The site on this target, a DUF6378 domain-containing protein from a marine sediment metagenome, poses a problem of mixed chemistry. A largely helical surface of aromatic and aliphatic side chains lies beside a cluster of charged ones, and a binder has to cover the first while accommodating the second.

Target sequence: MGQKHIEFVFDDAKKTIIQRGEERDQPDGERTIPRCVTAFNAITGHKLSNCDGWLFMEVLKKCRSVQGAYKYDDYRDGLGYAALRAEEARMEEEERQSNATAEMPVLSEEDKRIKEQYGV

Starting design, a 70-residue minibinder: SEEEEFQKMKKKIIELAKSGKHKEALKEIKKFIKKAKKQGNPNAMASLAEALQESGQPVLFLMVLYGLVN

A model of the two together, with the target as the first chain:
Amino acid sequence: MGQKHIEFVFDDAKKTIIQRGEERDQPDGERTIPRCVTAFNAITGHKLSNCDGWLFMEVLKKCRSVQGAYKYDDYRDGLGYAALRAEEARMEEEERQSNATAEMPVLSEEDKRIKEQYGV
Amino acid sequence: SEEEEFQKMKKKIIELAKSGKHKEALKEIKKFIKKAKKQGNPNAMASLAEALQESGQPVLFLMVLYGLVN
């Protein structure tokens, strides 16, 4: 019984990630962690990675899971965010191994607009 | 009570953010995070983060999440 439910949770998290990924790719825009991280770094001067952004989503779901009545979605969503973070970490490691020297990024026009909007 | 004060601060932050006053909202968020950390109240920060996400405020949402983790 518990073994069957564990398998269901993994399958459900996988399906949820795929569905949300398809929604994220739609042209009328969705908030995504990478876009949020880019804006955050421009405003604050921090250098968060996209992995850090997914980690923050995991922490949010863990905080929610210890509050109030049982809510299955918080556990399933946390599992999905961990998988997304794992994939991001893999892609970032591949990029590091491909680049002999990291170039210093120049602020984009979008970064400049974001800094002005938030008064930084 | 402390919970009532956090609810007042949260409401103010959401009103500022929805009004497009992002500079003012960010200032209030920093005060919120400082107070919540001083009192060891991560649930207050999680509640604010969720309200910002639901209000279509992804950058401010991430500001609160950063405070929650760090």

All structures, and all verdicts on whether binding rose, fell or held, were computed rather than measured. In the starting model, helix 4 of the binder lay across the hydrophobic surface around target F40 and F56, while helix 3 faced target R64 and Q67. Each step mutated the binder and compared the variant with the running best.

## Step 1: L62M

Binder L62, in helix 4, packed against target C36, V37, F40 and F56. Predicted affinity rose with L62M, which became the running best. Methionine kept the same partners, although neighbouring binder M63 lost touch with target I43. The contacts did not explain the gain, but an unbranched, flexible chain may have fitted this hydrophobic pocket more comfortably.

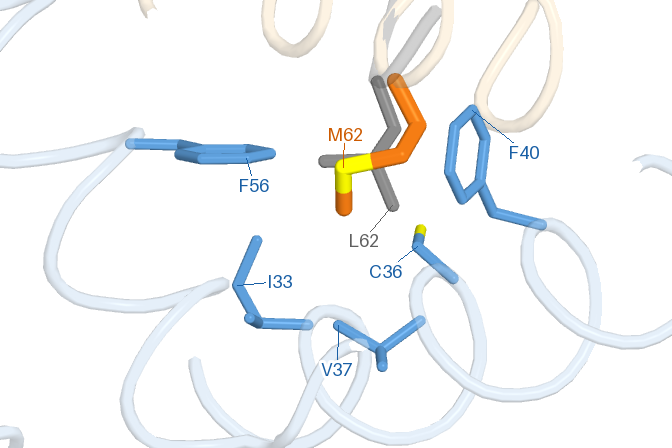
L62M beside target C36, V37, F40 and F56, with the old side chain in gray, the new one in orange and target residues in blue. Each close-up shows one of several predicted models, with close polar atoms joined by dashes; a bond that most other predictions lack is treated as absent in the text.

## Step 2: N43F+M63F

Binder N43, in helix 3, rested on target Q67, and M63, in helix 4, on target F40 and T44. Modelled binding went up, and both mutations were kept. F43 reached target C63 and V66 as well as Q67, F63 retained the methionine's partners, and binder A46 gained contact with target C63. The rings probably buried more nonpolar surface, although their contributions were not separated.

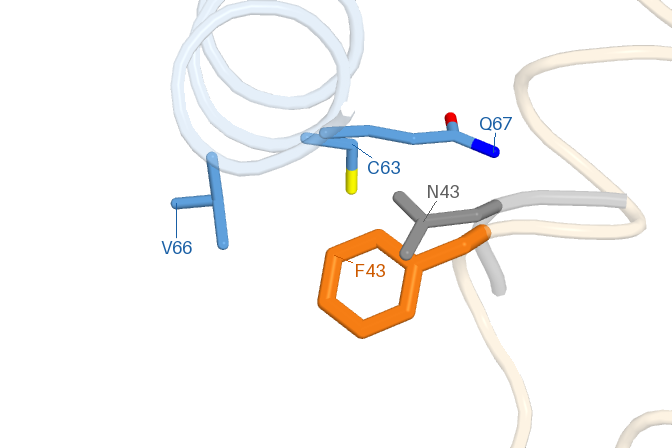
N43F with target C63, V66 and Q67.

## Step 3: K10E+S47D+F61M

Binder K10 (helix 1) and S47 (helix 3) had no stable contact with the target, while F61 (helix 4) packed on target M57 and L60. The computed result was a gain over the running best, and all three were carried forward.

D47 formed a salt bridge with target R64, M61 retained only target M57, and E10 stayed off the interface. Binder Y66 gained a hydrogen bond to target H46, and binder P58 and V59 settled against target C36 and A39, while M62 lost target V37. The new charge pair was a plausible contributor, but it was not tested alone.

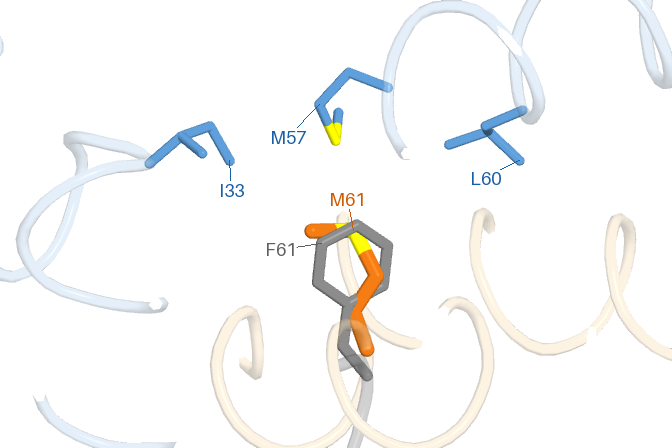
F61M with target I33, M57 and L60.

## Step 4: Q7E+E50Q+Q53E

Binder Q7, in helix 1, made no lasting target contact. In helix 3, E50 formed salt bridges with target R64 and K71 but lay near the like-charged D74, and Q53 grazed target M57, L60, K61 and Y81. Predicted affinity was flat, and the running best stood. Q50 still packed on R64 and hydrogen-bonded to K61, E53 formed a salt bridge with K61, and E7 remained unengaged. One set of polar interactions had apparently been traded for another of similar value.

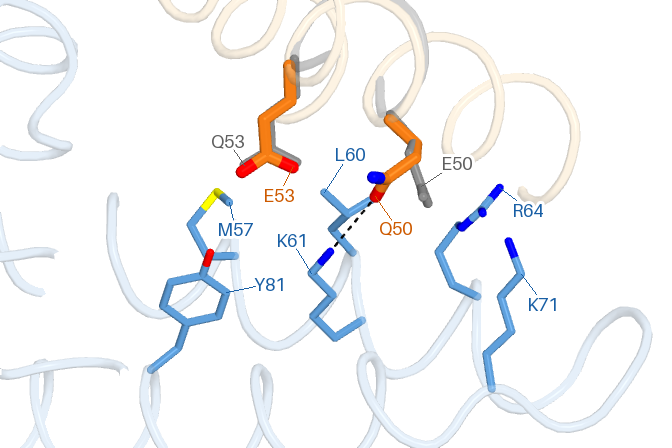
E50Q+Q53E with target K61, R64 and K71.

## Step 5: M61F+L68Y

In helix 4, binder M61 touched target M57, and L68 touched target V59. Modelled binding fell sharply, and the pair was discarded. F61 regained target L60, but Y68 found no stable partner, and contacts from binder V59 to target A39 and from F63 to target I43 disappeared. Since earlier designs had accommodated F61, the bulkier, more polar tyrosine was the likelier cause.

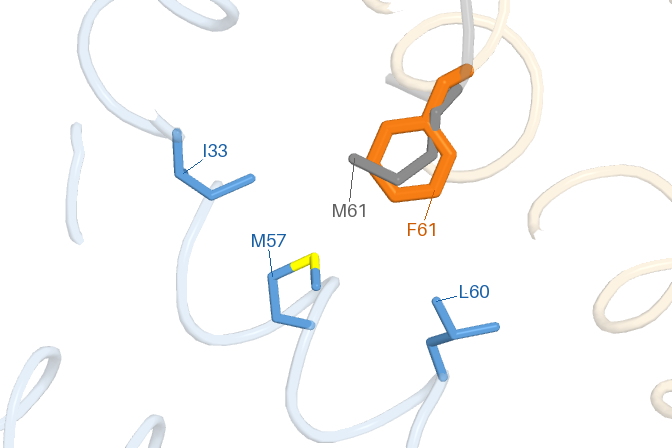
M61F with target I33, M57 and L60.

## Step 6: Q53E+E54D

Binder Q53 lay at the fringe of target M57, L60, K61 and Y81, and its helix 3 neighbour E54 had no regular partner. The calculation showed parity with the running best, which was retained. E53 only brushed the same residues, this time without a salt bridge, and D54 stayed clear. Both positions seemed too peripheral for these conservative changes to matter.

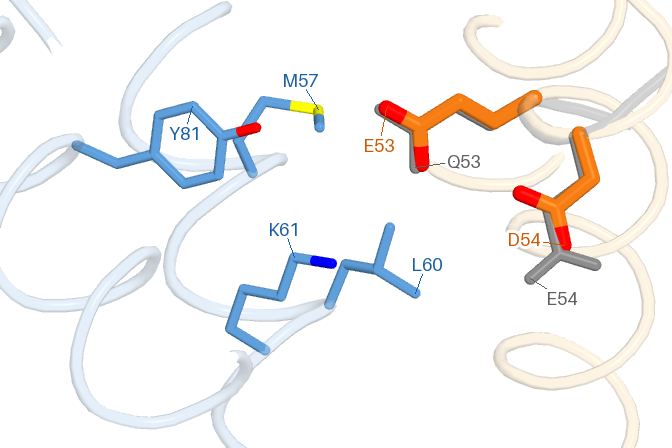
Q53E+E54D with target M57, L60, K61 and Y81.

## Step 7: A46E+E50K+F63Y

Binder A46, in helix 3, lightly touched target L60, C63 and R64; E50 paired with target R64 and K71; and F63 packed on target F40, I43 and T44. Predicted affinity dropped steeply, and the variant was rejected. It could not be placed reliably on the target, so its contacts were unknown. Lysine facing positive charges, glutamate in a space that had held a methyl group, or a hydroxyl in a nonpolar patch could each have contributed.

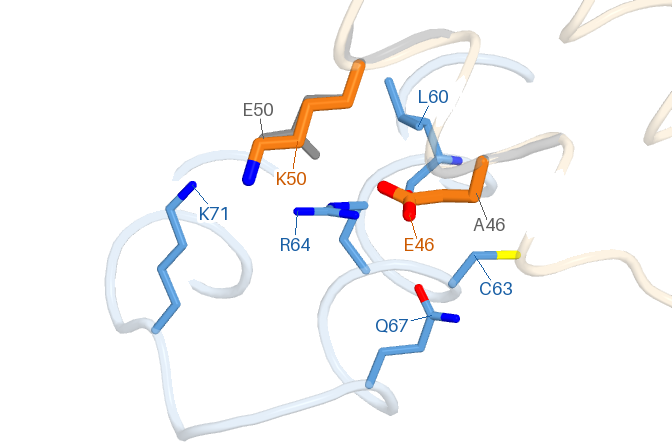
A46E+E50K, laid onto the earlier design's pose, with target L60, C63, R64, Q67 and K71.

## Step 8: Q39H

Binder Q39, in helix 2, had no persistent contact with the target. Modelled binding stayed put, and the mutation was not adopted. Histidine made no contact either, as expected for a position away from the interface.

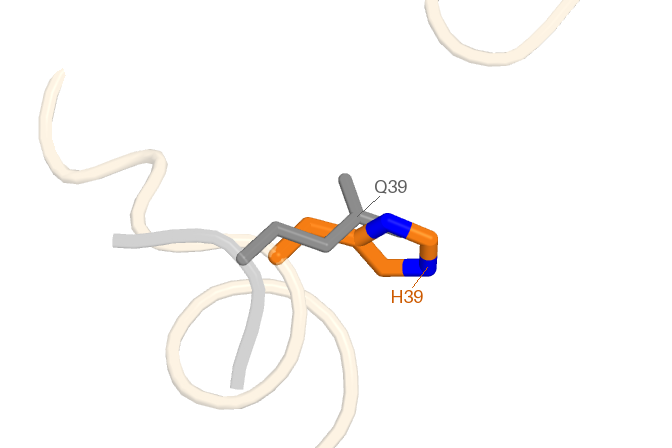
Q39H, with no target residue close enough to be drawn.

## Step 9: E50W+L65E

Binder E50 bridged to target R64 and K71, and L65, in the middle of helix 4, packed on target F56 and L60. The computed result was a loss relative to the running best, so neither mutation was kept. W50 lay against target K61 and R64 without salt bridges, and E65 retained only F56. New contacts from binder A49 to target L60 and from M62 to target V37 did not compensate. A carboxylate on the hydrophobic face was probably costly, although W50 may have shared the blame.

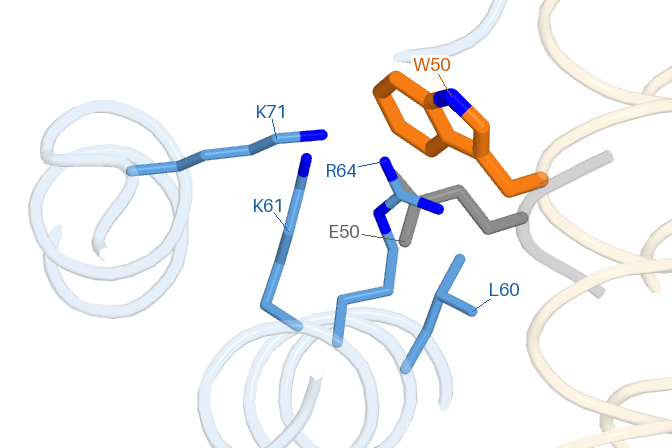
E50W with target L60, K61, R64 and K71.

## Step 10: V69N

Binder V69, at the end of helix 4, packed on target F56 and V59. Predicted affinity held level, leaving the running best in place. Asparagine kept both partners, and binder A49 gained target L60. A small, neutral polar group seemed acceptable here, perhaps because the helix end remained partly exposed to water.

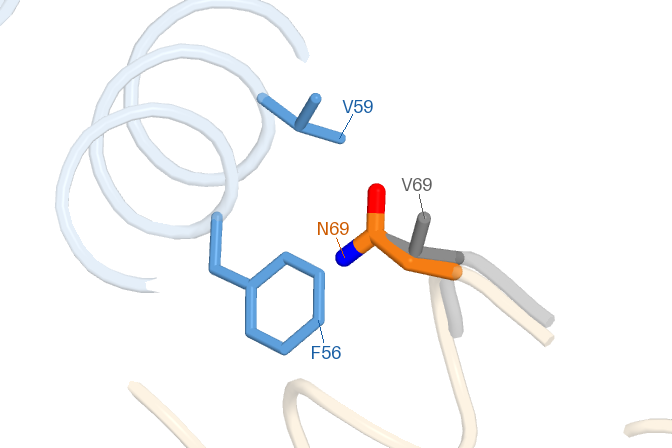
V69N with target F56 and V59.

## Step 11: E50Q+Q53E

This step repeated step 4 without Q7E, replacing E50, the partner of target R64 and K71, and Q53, which skimmed the surface around target K61. Modelled binding was essentially unchanged, and the pair was set aside. Q50 again packed on R64 and hydrogen-bonded to K61, while E53 formed a salt bridge with K61. The agreement suggested an even polar exchange in which Q7E had played little part.

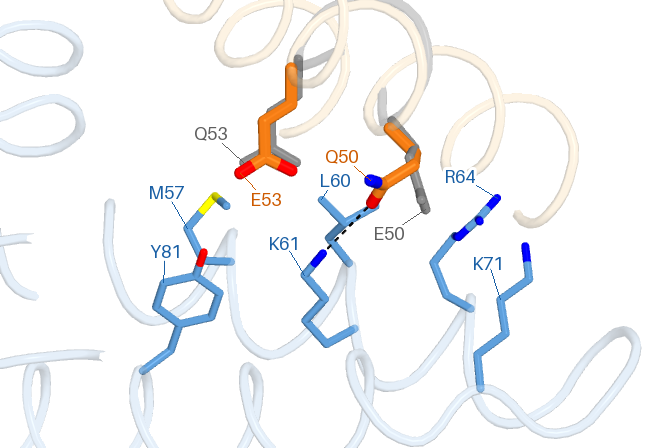
E50Q+Q53E with target K61, R64, K71 and Y81.

## Step 12: D47T+L65Y+L68F

Binder D47 formed a salt bridge with target R64, L65 packed on target F56 and L60, and L68 on target V59. The calculation showed a large loss against the running best, and the set was dropped. T47 merely grazed target Q67, Y65 kept only F56, and F68 had no stable contact. Binder Y66 also lost target F56, and V69 lost target V59. The larger rings may have pushed the end of helix 4 away, an effect not separable from the missing salt bridge.

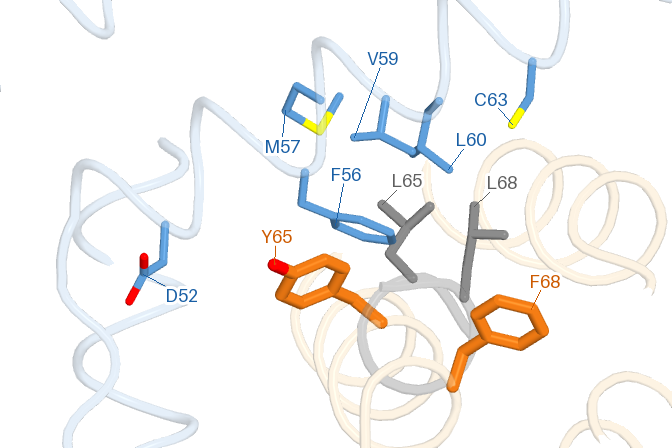
L65Y+L68F with target F56, V59, L60 and C63.

## Step 13: A46G+F63A+N70S

Binder A46 brushed target L60, C63 and R64, F63 packed on target F40, I43 and T44, and the terminal N70 just reached target F56. Predicted affinity was far lower, and the variant was discarded. G46 kept its marginal contacts, A63 scarcely reached F40, and S70 had no steady partner. Binder F43 lost target C63, while M62 regained target V37. Removing the ring probably left a hydrophobic patch uncovered, and glycine may also have destabilized helix 3.

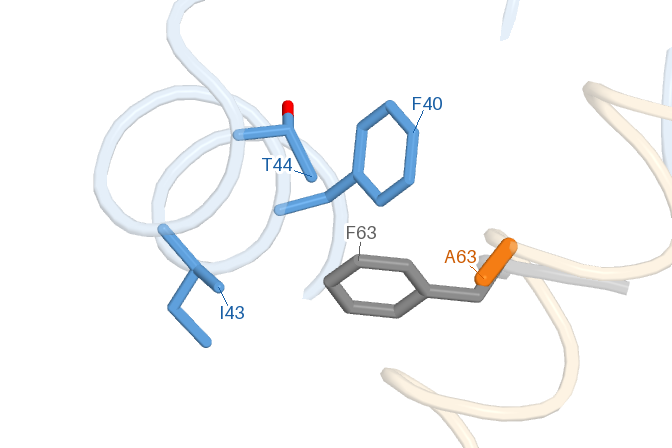
F63A with target F40, I43 and T44.

## Step 14: Q53E+M61L+L68I

Binder Q53 bordered target K61, while M61 and L68 packed on target M57 and V59, respectively. Modelled binding went down, and the running best stood. E53 formed a salt bridge with K61, binder F43 gained a backbone hydrogen bond to target Q67, and A49 met target L60. However, L61 and I68 made only glancing contact with their partners. Since variants carrying Q53E had previously held level, looser hydrophobic packing was the likelier explanation.

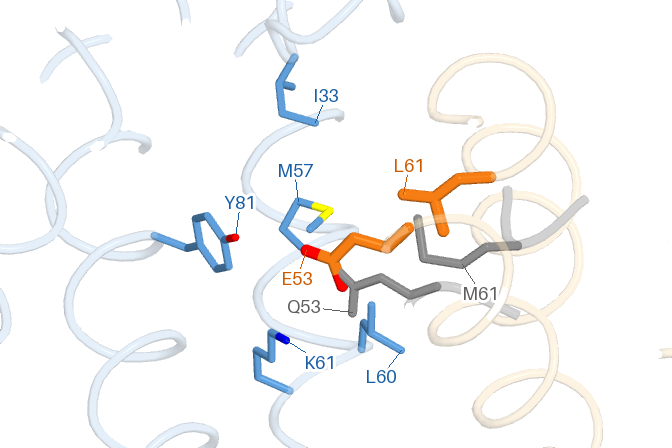
Q53E+M61L with target M57, L60, K61 and Y81.

## Step 15: M62F

Binder M62 sat against target C36, F40 and F56. The computed result was parity with the running best, so methionine stayed. Phenylalanine kept these partners and added target V37 and G53. The pocket apparently had room for a ring, but the extra contacts brought no predicted benefit.

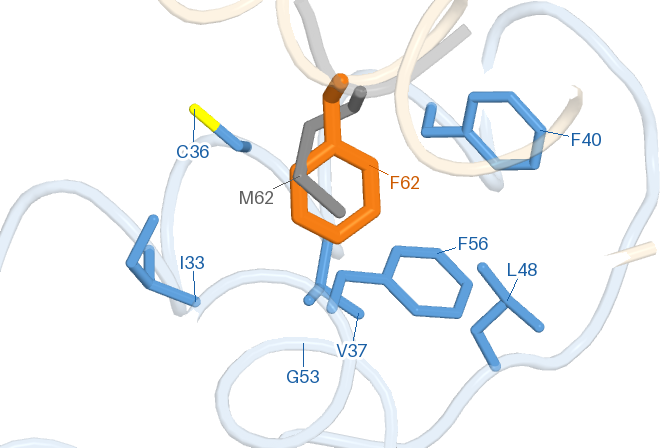
M62F with target C36, V37, F40, G53 and F56.

## Step 16: L65K

Binder L65 covered target F56 and L60. Predicted affinity fell heavily, and the mutation was rejected. The variant had no dependable binding pose. This single change suggested that a charge was poorly tolerated on this nonpolar surface, consistent with the loss that accompanied L65E.

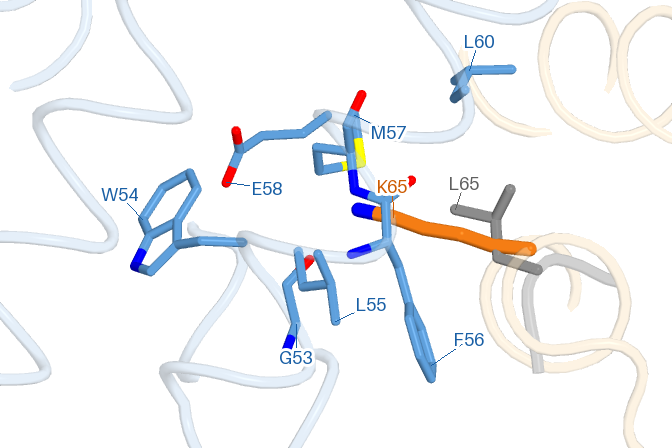
L65K, laid onto the earlier design's pose, with target F56, M57 and L60.

## Step 17: L68F

Binder L68 rested on target V59. Modelled binding decreased, and leucine was retained. Phenylalanine touched both V59 and target C63, so the contacts alone did not account for the loss. Together with the variants carrying tyrosine or isoleucine here, the result suggested that leucine's shape mattered more than added bulk.

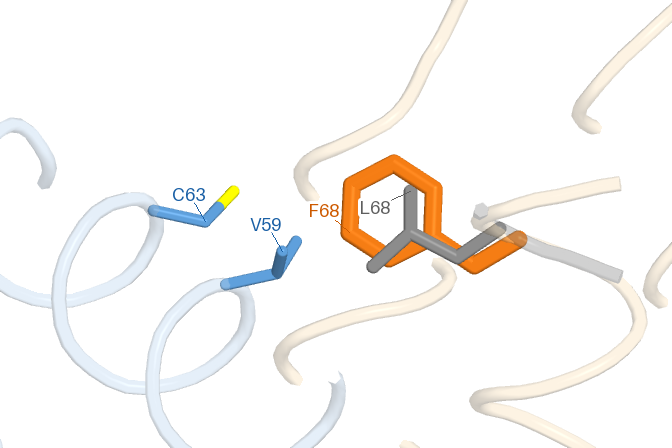
L68F with target V59 and C63.

## Step 18: Q53E+N70H

Binder Q53 skirted target M57, L60, K61 and Y81, and N70 lightly touched target F56. The calculation placed the variant level with the running best, and it was not carried forward. E53 remained marginal, H70 packed on F56, and M62 regained target V37. Added packing at a probably mobile chain end seemed to be worth little.

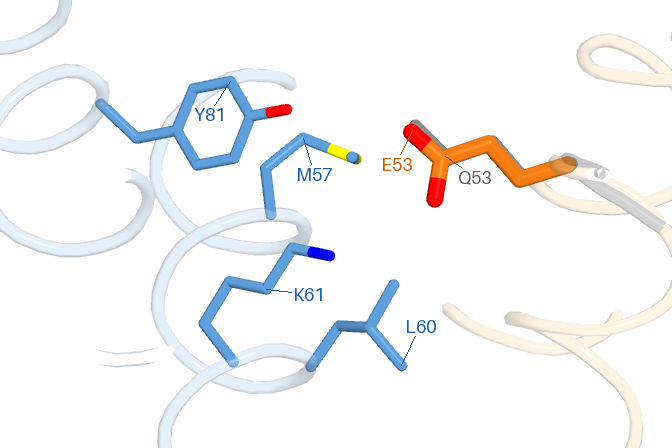
Q53E with target M57, L60, K61 and Y81.

## Step 19: V69R

Binder V69 lay against target F56 and V59. Predicted affinity dropped substantially, and the mutation was discarded. Arginine kept F56 but lost V59 and formed no salt bridge. Because asparagine had been tolerated, length or charge was a more likely problem than polarity itself.

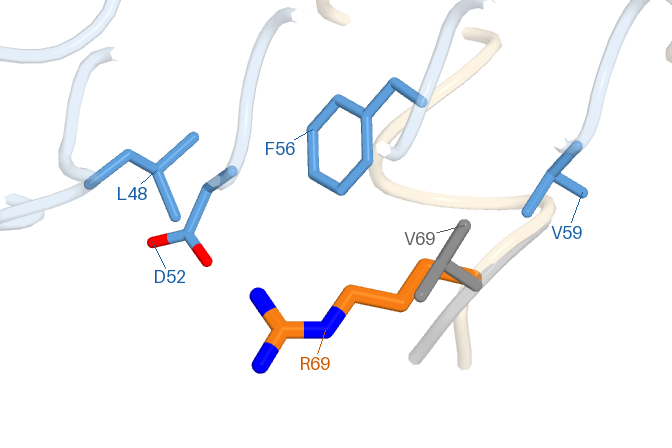
V69R with target L48, D52, F56 and V59.

## What the target wants from a binder

The best design overall was the one from step 3, carrying K10E+N43F+S47D+F61M+L62M+M63F. It was predicted to bind far better than the start, with a confidently modelled interface.

Final sequence: SEEEEFQKMEKKIIELAKSGKHKEALKEIKKFIKKAKKQGNPFAMADLAEALQESGQPVLMMFVLYGLVN

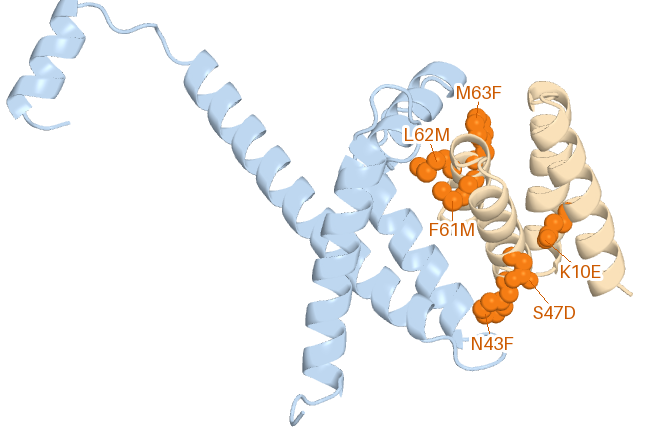
The final complex, with the target in pale blue, the binder in pale orange and side chains that differ from the start as orange spheres.

The predictions favored a hydrophobic helix 4 across target F40 and F56, with methionine or phenylalanine at binder position 62, leucine at 65 and 68, and a small, uncharged residue at 69. The best design also had methionine at 61 and phenylalanine at 63, although neither was tested alone. Binder P58, V59 and Y66 completed this face but were never varied.

On helix 3, the favored combination placed phenylalanine at 43 against target C63, V66 and Q67, and acidic residues at 47 and 50 facing target R64. Glutamine could replace E50 when accompanied by Q53E. The substitutions tried at binder positions 7, 39, 53 and 54 appeared to matter little.

The clearest changes to avoid, on these predictions, were lysine at 65, arginine at 69 and phenylalanine at 68. Combined mutations also cast doubt on glutamate or tyrosine at 65, tyrosine or isoleucine at 68, alanine at 63, and a positive charge facing target R64. Additional contacts alone did not ensure better predicted binding.